Target, peptide deformylase from Campylobacter jejuni: MVRKIITYPNPRLFLNSEIVNKFDTELHTLLDDMYETMIASNGVGLAAIQVDIPLRVLLVNIFDENDEQKKEDLLEIINPEIIPLDEEMITCTEGCLSVPDFFEEVKRYNHILLKYQDRFGEFKELEAKGFLAVAIQHENDHLNGHLFIEKISFAKRQKFDKEFKKKKKNHKKEK

Starting nanobody: EVQLVESGGGLVQAGGSLRLSCVASGITRPLQIMAWYRQPPGNERDWVATIFFKNTYYADSVKGRFTVSRDNAKNTLYLQMNSLEPEDTATYYCWDFYDQIWGQGTLVTVSS

A model of the two together, with the target as the first chain:
């Protein structure tokens, strides 16, 4: 089932998500719905809080070298812990389903170790680099109540705020 | 060895069009995650458009006027710029995610 994505400035986006203790049918339904929601929205990542469920659950499904987003490449990531493996940073122009129509430069660690649990509660580790590392860090920030617009320059944040205020004003006029 | 070289900038009257090119030399992989940015005089660099695999994304200020595209056979990223306004005056840069490199920039000046 496709679920509604909540968007900025919805205050629920800033909640600190809770640890998953039950690896049950309800969790599996959430994961399956999140996958359908992510694909329907042309996303490569989604956190449960973006569908208004404050659990430490996220999905990442990036494109491969053939421009294919295959389900067998889907990562279902529960209770993640991210450990930078070195100090190397990379810059990505990031966007977010919860902050529509806005993209900006964000710096992230290029090389991480991800510790997590799968849908059955089994412990897993993944060494990630490049865009996969960027995507995992982006989604993990959602679990801590943070949006990527918190990591952009002051000048860019002021521009975002001005453009958002203008867009909100225009939307109200059309009603 | 890897370089991005922009071209196609110049002086154009408001309402005109330009097509920018970014040639990616030394890259043998497909061009999958690339972007156009612009830096207006005396300002920070602003995002303009992104190609992300099959998908394209645009800043609100250029949506409907600019089109990003690529030709992998020519290792080239394009920015078609229509209905240009004086506010579009900037140095335009292309950027590649995988190699983390910028081009040298090409100046676009839109006169009123």
């Amino acid at each position: 089932m496709v679920r509604k994505i909540i968007t900025y400035p919805n205050p629920r986006l800033f909640l600190n998500s809770e640890i998953v203790n039950k690896f049950d049918t309800e969790l599996h339904t959430l994961l399956d719905d999140m996958y359908e929601t992510m694909i329907a929205s042309n996303g490569v990542g989604l956190a449960a809080i973006q569908v208004d469920i404050p659990l430490r659950v996220l999905l990442v499904n990036i494109f491969d070298e053939n421009d294919e987003q295959k389900k067998e490449d889907l990562l279902e990531i529960i209770n993640p812990e991210i450990i930078p493996l070195d100090e190397e940073m990379i810059t990505c122009t990031e966007g977010c389903l919860s902050v529509p129509d806005f993209f900006e430069e964000v710096k992230r660690y290029n090389h991480i170790l991800l510790k997590y649990q799968d849908r059955f509660g089994e412990f897993k580790e993944l060494e990630a680099k490049g865009f996969l590392a960027v995507a995992i860090q982006h989604e993990n920030d959602h679990l801590n109540g943070h949006l990527f617009i918190e990591k952009i320059s002051f000048a860019k944040r002021q521009k975002f705020d001005k453009e958002f205020k203008k867009k909100k004003k225009n939307h109200k006029k059309e009603k | 060895e890897v370089q991005l070289v922009e071209s196609g900038g110049g002086l154009v009257q408001a309402g005109g069009s330009l097509r920018l090119s970014c040639v990616a030399s030394g890259i043998t992989r497909p061009l999958q995650i690339m972007a156009w940015y612009r830096q207006p005089p005396g300002n920070e660099r602003d995002w303009v458009a992104t190609i992300f695999f099959k998908n394209t994304y645009y800043a609100d200020s250029v949506k409907g006027r600019f089109t990003v595209s690529r030709d992998n056979a020519k290792n080239t990223l394009y920015l078609q710029m229509n209905s240009l306004e004086p506010e579009d005056t900037a140095t335009y840069y292309c950027w590649d995610f995988y190699d983390q490199i910028w081009g040298q920039g090409t100046l676009v000046t839109v006169s009123s």

The site combined a largely hydrophobic surface, including target Val44, Phe63, Phe103 and Phe131, with a strand running from Ile90 to Thr93 and charged residues such as Asp67 and Lys156. Numbering is sequential along each chain, following no antibody scheme. All structures and binding effects here were computed, and none was measured.

The first candidate had threonine in place of Phe53 in CDR2, and we'd expect its binding to be far weaker than the starting design's. The ring had rested against target Phe63 and Asp67. With a small polar side chain there, no reliable complex emerged, suggesting that this target loop needed a broader partner.

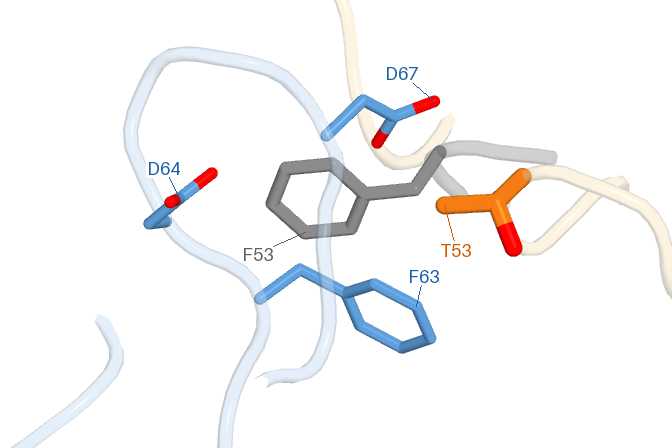
Threonine (orange) in place of binder Phe53 (gray), with target Phe63, Asp64 and Asp67 (blue). Throughout, dashed lines are the polar contacts of just the one model drawn; the text counts only contacts that most of the models share.

For predicted binding, threonine in place of Tyr57 together with arginine in place of Phe97 was very harmful. Tyr57, in CDR2, had touched target Phe103, while Phe97, in CDR3, had nestled among target Ile90, Thr91, Cys92, Gly130, Phe131 and Val134. The variant could not be placed with confidence. A charge probably suited that greasy patch poorly, though either mutation could have been responsible.

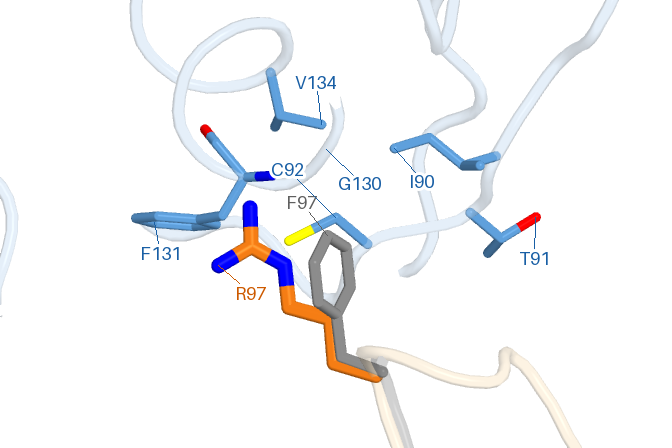
Arginine in place of Phe97, overlaid on the earlier pose near target Ile90, Cys92, Phe131 and Val134.

Carrying tyrosine in place of Ile33 in CDR1, the binder was predicted to bind like the starting design. Tyrosine kept the contact with target Phe131, reached Cys92 and hydrogen-bonded to the Thr93 backbone. The added contacts brought no clear benefit, and the starting design remained the current lead.

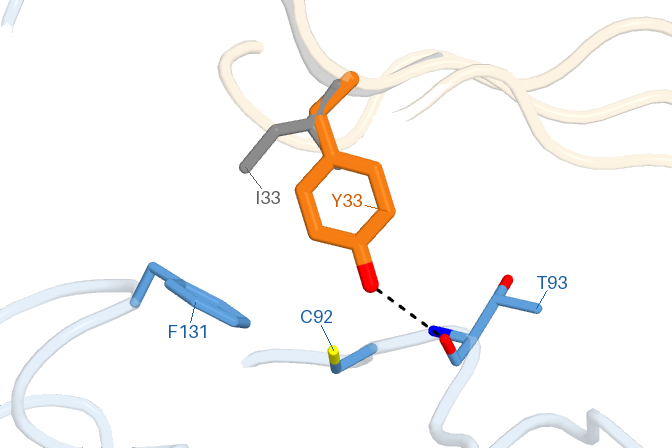
Tyrosine in place of Ile33, with target Cys92, Thr93 and Phe131.

With methionine in place of Phe53, expected binding was far weaker than the current lead's. The packing against target Phe63 and Asp67 gave way to an uncertain pose. Methionine is hydrophobic but flexible, so its resemblance to threonine here pointed to a need for a flat ring.

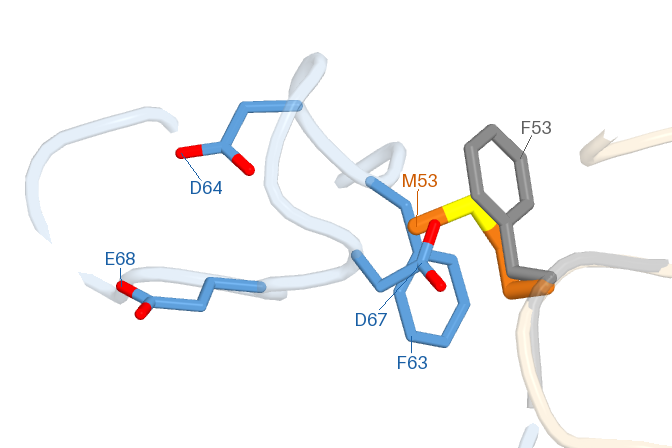
Methionine in place of Phe53, overlaid on the earlier pose near target Phe63, Asp64, Asp67 and Glu68.

Histidine in place of Phe52, paired with isoleucine in place of Phe97, was very harmful to modelled binding. Phe52, in CDR2, had lain against target Val44, Phe63 and Phe131, so both replaced rings had shared Phe131. No dependable pose remained. Histidine's polarity or isoleucine's branched shape may have disrupted that aromatic cluster.

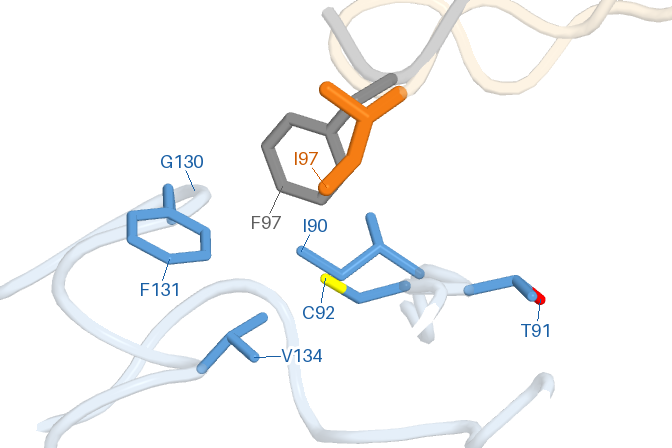
Isoleucine in place of Phe97, superimposed on the earlier pose beside target Ile90, Cys92, Phe131 and Val134.

With aspartate in place of Tyr57 and methionine in place of Phe97, the binder was predicted to bind far worse than the current lead. The rings facing target Phe103 and the patch around Ile90 and Val134 were both gone, and the complex was again unresolved. Their separate costs remained unknown.

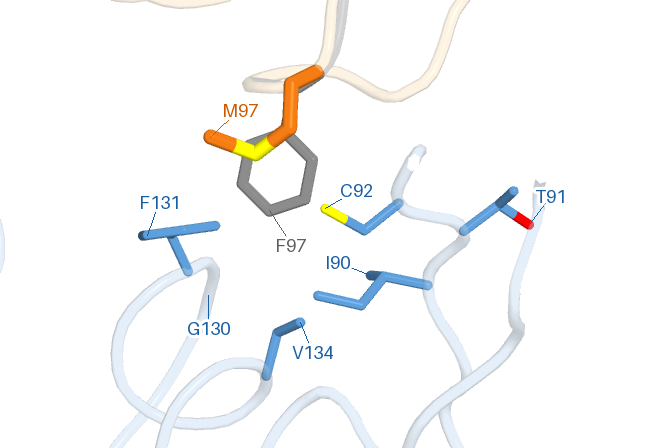
Methionine in place of Phe97, overlaid on the earlier pose beside target Ile90, Cys92, Phe131 and Val134.

For the candidate with tryptophan in place of Phe53, we'd expect stronger binding than the current lead's. Where phenylalanine had met target Phe63 and Asp67, tryptophan met Ile62, Phe63 and Phe131. Binder Phe52 lost contact with target Phe63, and binder Glu44 lost its hydrogen bond to target Ser153. The larger ring's hydrophobic reach apparently outweighed those losses, and this became the current lead.

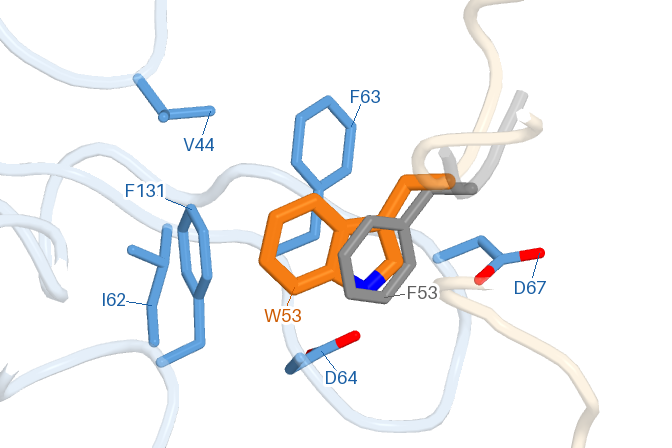
Tryptophan in place of Phe53, with target Ile62, Phe63, Asp67 and Phe131.

Glutamine in place of Asn55 in CDR2 was harmful to predicted binding. Asparagine had only grazed target Asn42, whereas the longer amide settled against it. That closer contact did not explain the decline, and the mutation was dropped.

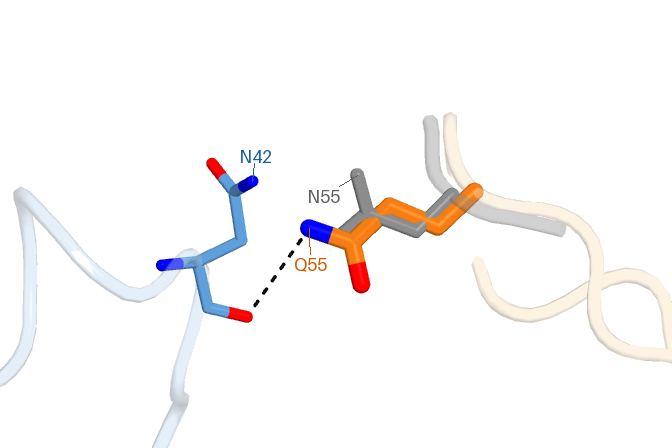
Glutamine in place of Asn55, with target Asn42.

Carrying valine in place of Ala35 and tyrosine in place of Phe97, the binder was computed to bind far worse than the current lead. Ala35, in CDR1, had just brushed target Thr93, and the variant had no trustworthy pose. Valine may have crowded the target strand, or tyrosine's hydroxyl may have fitted poorly near target Phe131 and Val134.

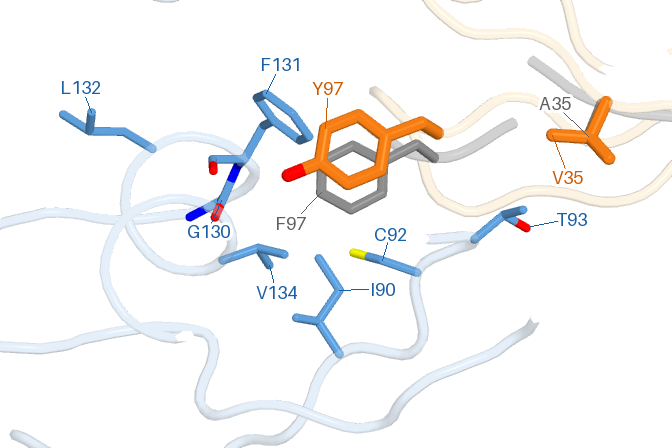
Valine in place of Ala35 and tyrosine in place of Phe97, with target Ile90, Thr93, Phe131 and Val134.

With isoleucine in place of Phe52, expected binding was weaker than the current lead's. The side chain kept target Phe131 but lost Val44. Some packing appeared elsewhere, but binder Gln32 lost its hydrogen bonds to the target backbone at Asp64 and Glu65, and binder Arg45 lost its salt bridge to target Glu105. Branching near the backbone may have shifted how the nanobody sat.

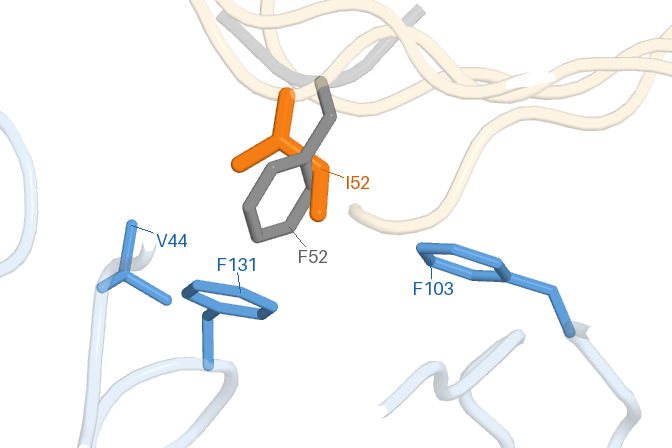
Isoleucine in place of Phe52, with target Val44, Phe103 and Phe131.

For modelled binding, leucine in place of Thr50 in CDR2 was beneficial. Threonine had scarcely reached target Thr93, whereas leucine pressed against target Phe103, and binder Trp95 gained contact with target Cys92. The longer nonpolar side chain probably filled spare room beside the target's ring. This candidate became the current lead, retaining Trp53.

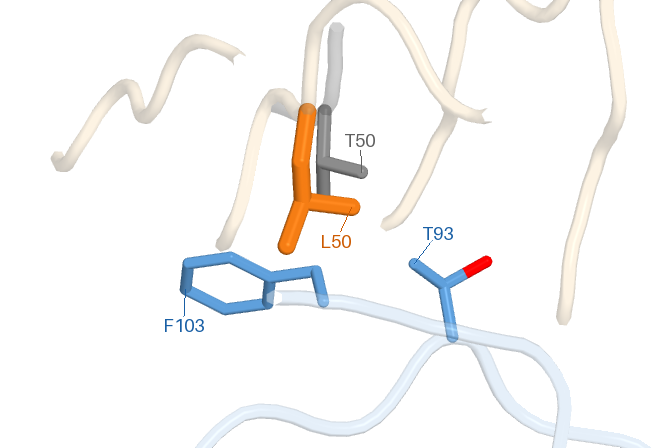
Leucine in place of Thr50, with target Thr93 and Phe103.

Carrying glutamine in place of Asn55 on this new background, the binder was predicted to bind like the current lead. Glancing contacts with target Asn42 and Phe63 became firmer packing on Asn42. The longer amide had helped on neither background, and asparagine stayed.

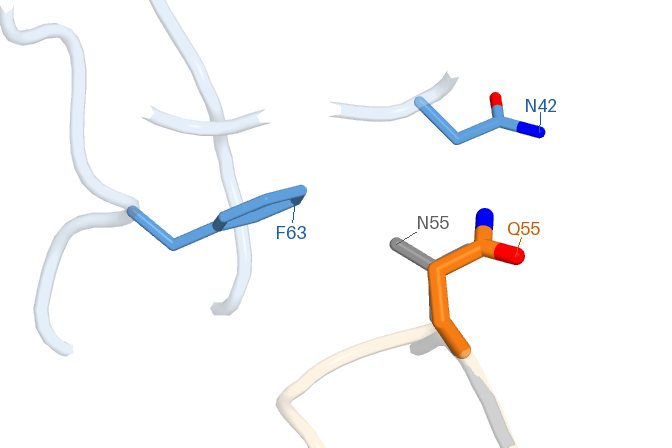
Glutamine in place of Asn55, with target Asn42 and Phe63.

With lysine in place of Pro30 and phenylalanine in place of Trp53, we'd expect weaker binding than the current lead's. Proline, in CDR1, had skimmed target Glu65. Lysine formed a salt bridge with target Asp67, but binder Arg70 lost its own bridge to that residue. The smaller ring kept target Phe63 and Asp67 while giving up Ile62 and Phe131. That loss fitted tryptophan's earlier advantage, although lysine's share was not isolated.

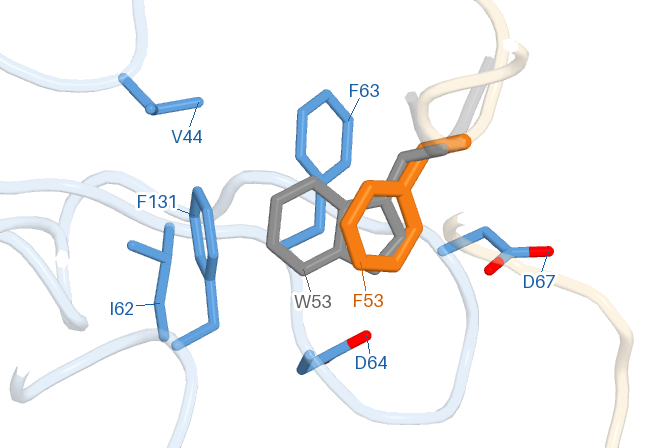
Phenylalanine in place of Trp53, with target Ile62, Phe63, Asp67 and Phe131.

Leucine in place of Tyr57 was harmful to computed binding. It still touched target Phe103, but binder Leu50 no longer did, and binder Lys54 left target Phe63. Binder Asp46 also came near the similarly charged target Glu104. Tyrosine's ring may have supported the surrounding packing in a way leucine could not.

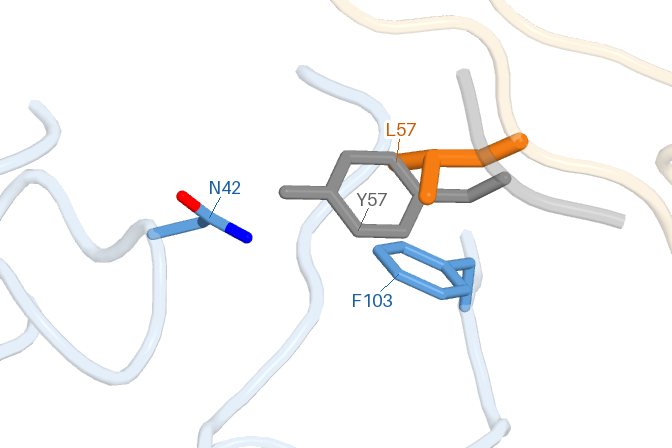
Leucine in place of Tyr57, with target Asn42 and Phe103.

With alanine in place of Ile33 and histidine in place of Lys54, the binder was predicted to bind far worse than the current lead. Ile33 had leaned on target Phe131, and Lys54, in CDR2, on target Phe63. No convincing complex formed. Losing aliphatic surface against either ring could have contributed.

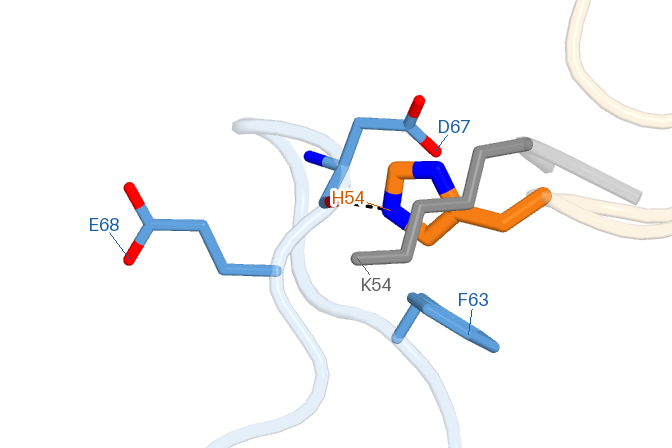
Histidine in place of Lys54, with target Phe63, Asp67 and Glu68.

For the candidate with tyrosine in place of Phe52, expected binding was on par with the current lead's. The ring stayed on target Phe131 and exchanged the Val44 contact for a hydrogen bond to the Thr93 backbone. That bond perhaps only repaid the cost of taking a hydroxyl out of water. The mutation was not kept.

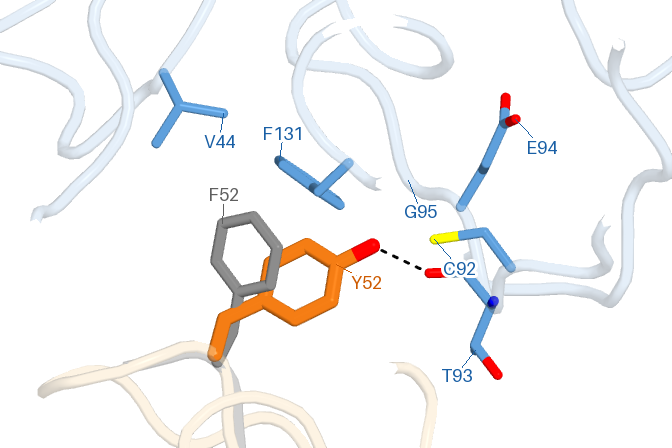
Tyrosine in place of Phe52, with target Val44, Thr93 and Phe131.

Leucine in place of Phe52, together with phenylalanine in place of Tyr98, was beneficial to predicted binding, and both were kept. Leucine held target Phe131 and lost Val44, just as isoleucine had, so that loss alone could not explain isoleucine's result. Binder Tyr57 gained a hydrogen bond to the backbone of target Asn42. Position 98, in CDR3, made no lasting target contact before or after. Leucine may have let CDR2 settle differently, but neither mutation could be credited alone.

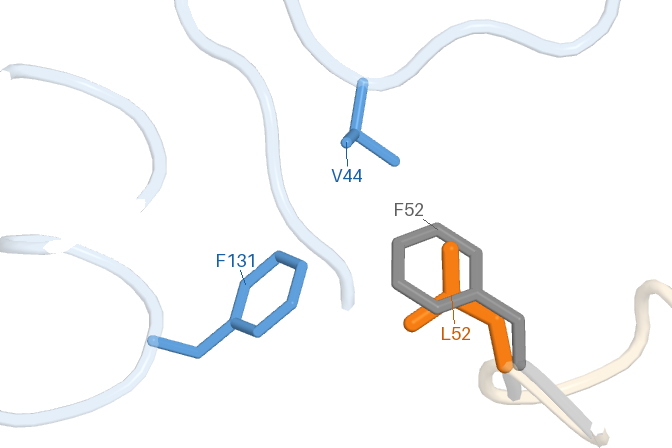
Leucine in place of Phe52, with target Val44 and Phe131.

The best design carried Leu50, Leu52, Trp53 and Phe98. Its interface was modelled with confidence, and it was predicted to bind far better than the starting nanobody.

Final sequence: EVQLVESGGGLVQAGGSLRLSCVASGITRPLQIMAWYRQPPGNERDWVALILWKNTYYADSVKGRFTVSRDNAKNTLYLQMNSLEPEDTATYYCWDFFDQIWGQGTLVTVSS

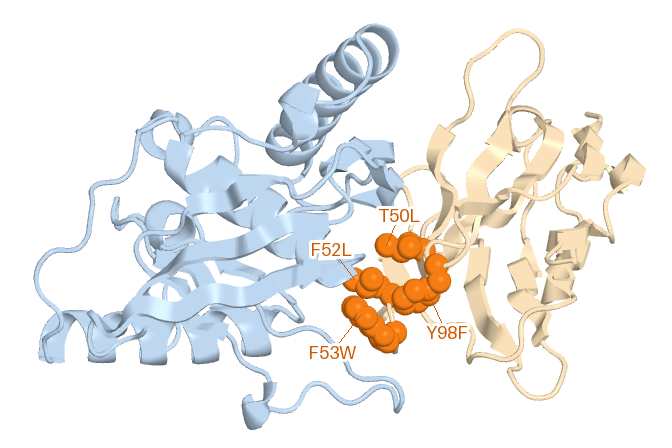
The final complex, with the target pale blue, the binder pale orange and side chains differing from the start as orange spheres.

Overall, the predictions favored hydrophobic packing against target Phe63, Phe103 and Phe131. On the binder, that meant a large aromatic at 53, preferably tryptophan, and leucine at 50 with tyrosine at 57. Position 52 accepted phenylalanine, tyrosine or, alongside Phe98, leucine, while position 33 accepted isoleucine or tyrosine. Phe97 looked worth preserving, since every candidate lacking it fared far worse, though each carried a second mutation. Around this core, binder Gln32, Tyr37 and Gln100 supplied hydrogen bonds, and framework residues including Arg45, Asp46 and Arg70 supplied salt bridges. The predictions disfavored small or flexible side chains at 53, isoleucine at 52 and leucine at 57, and an added hydrogen bond or salt bridge did not by itself signal a better design.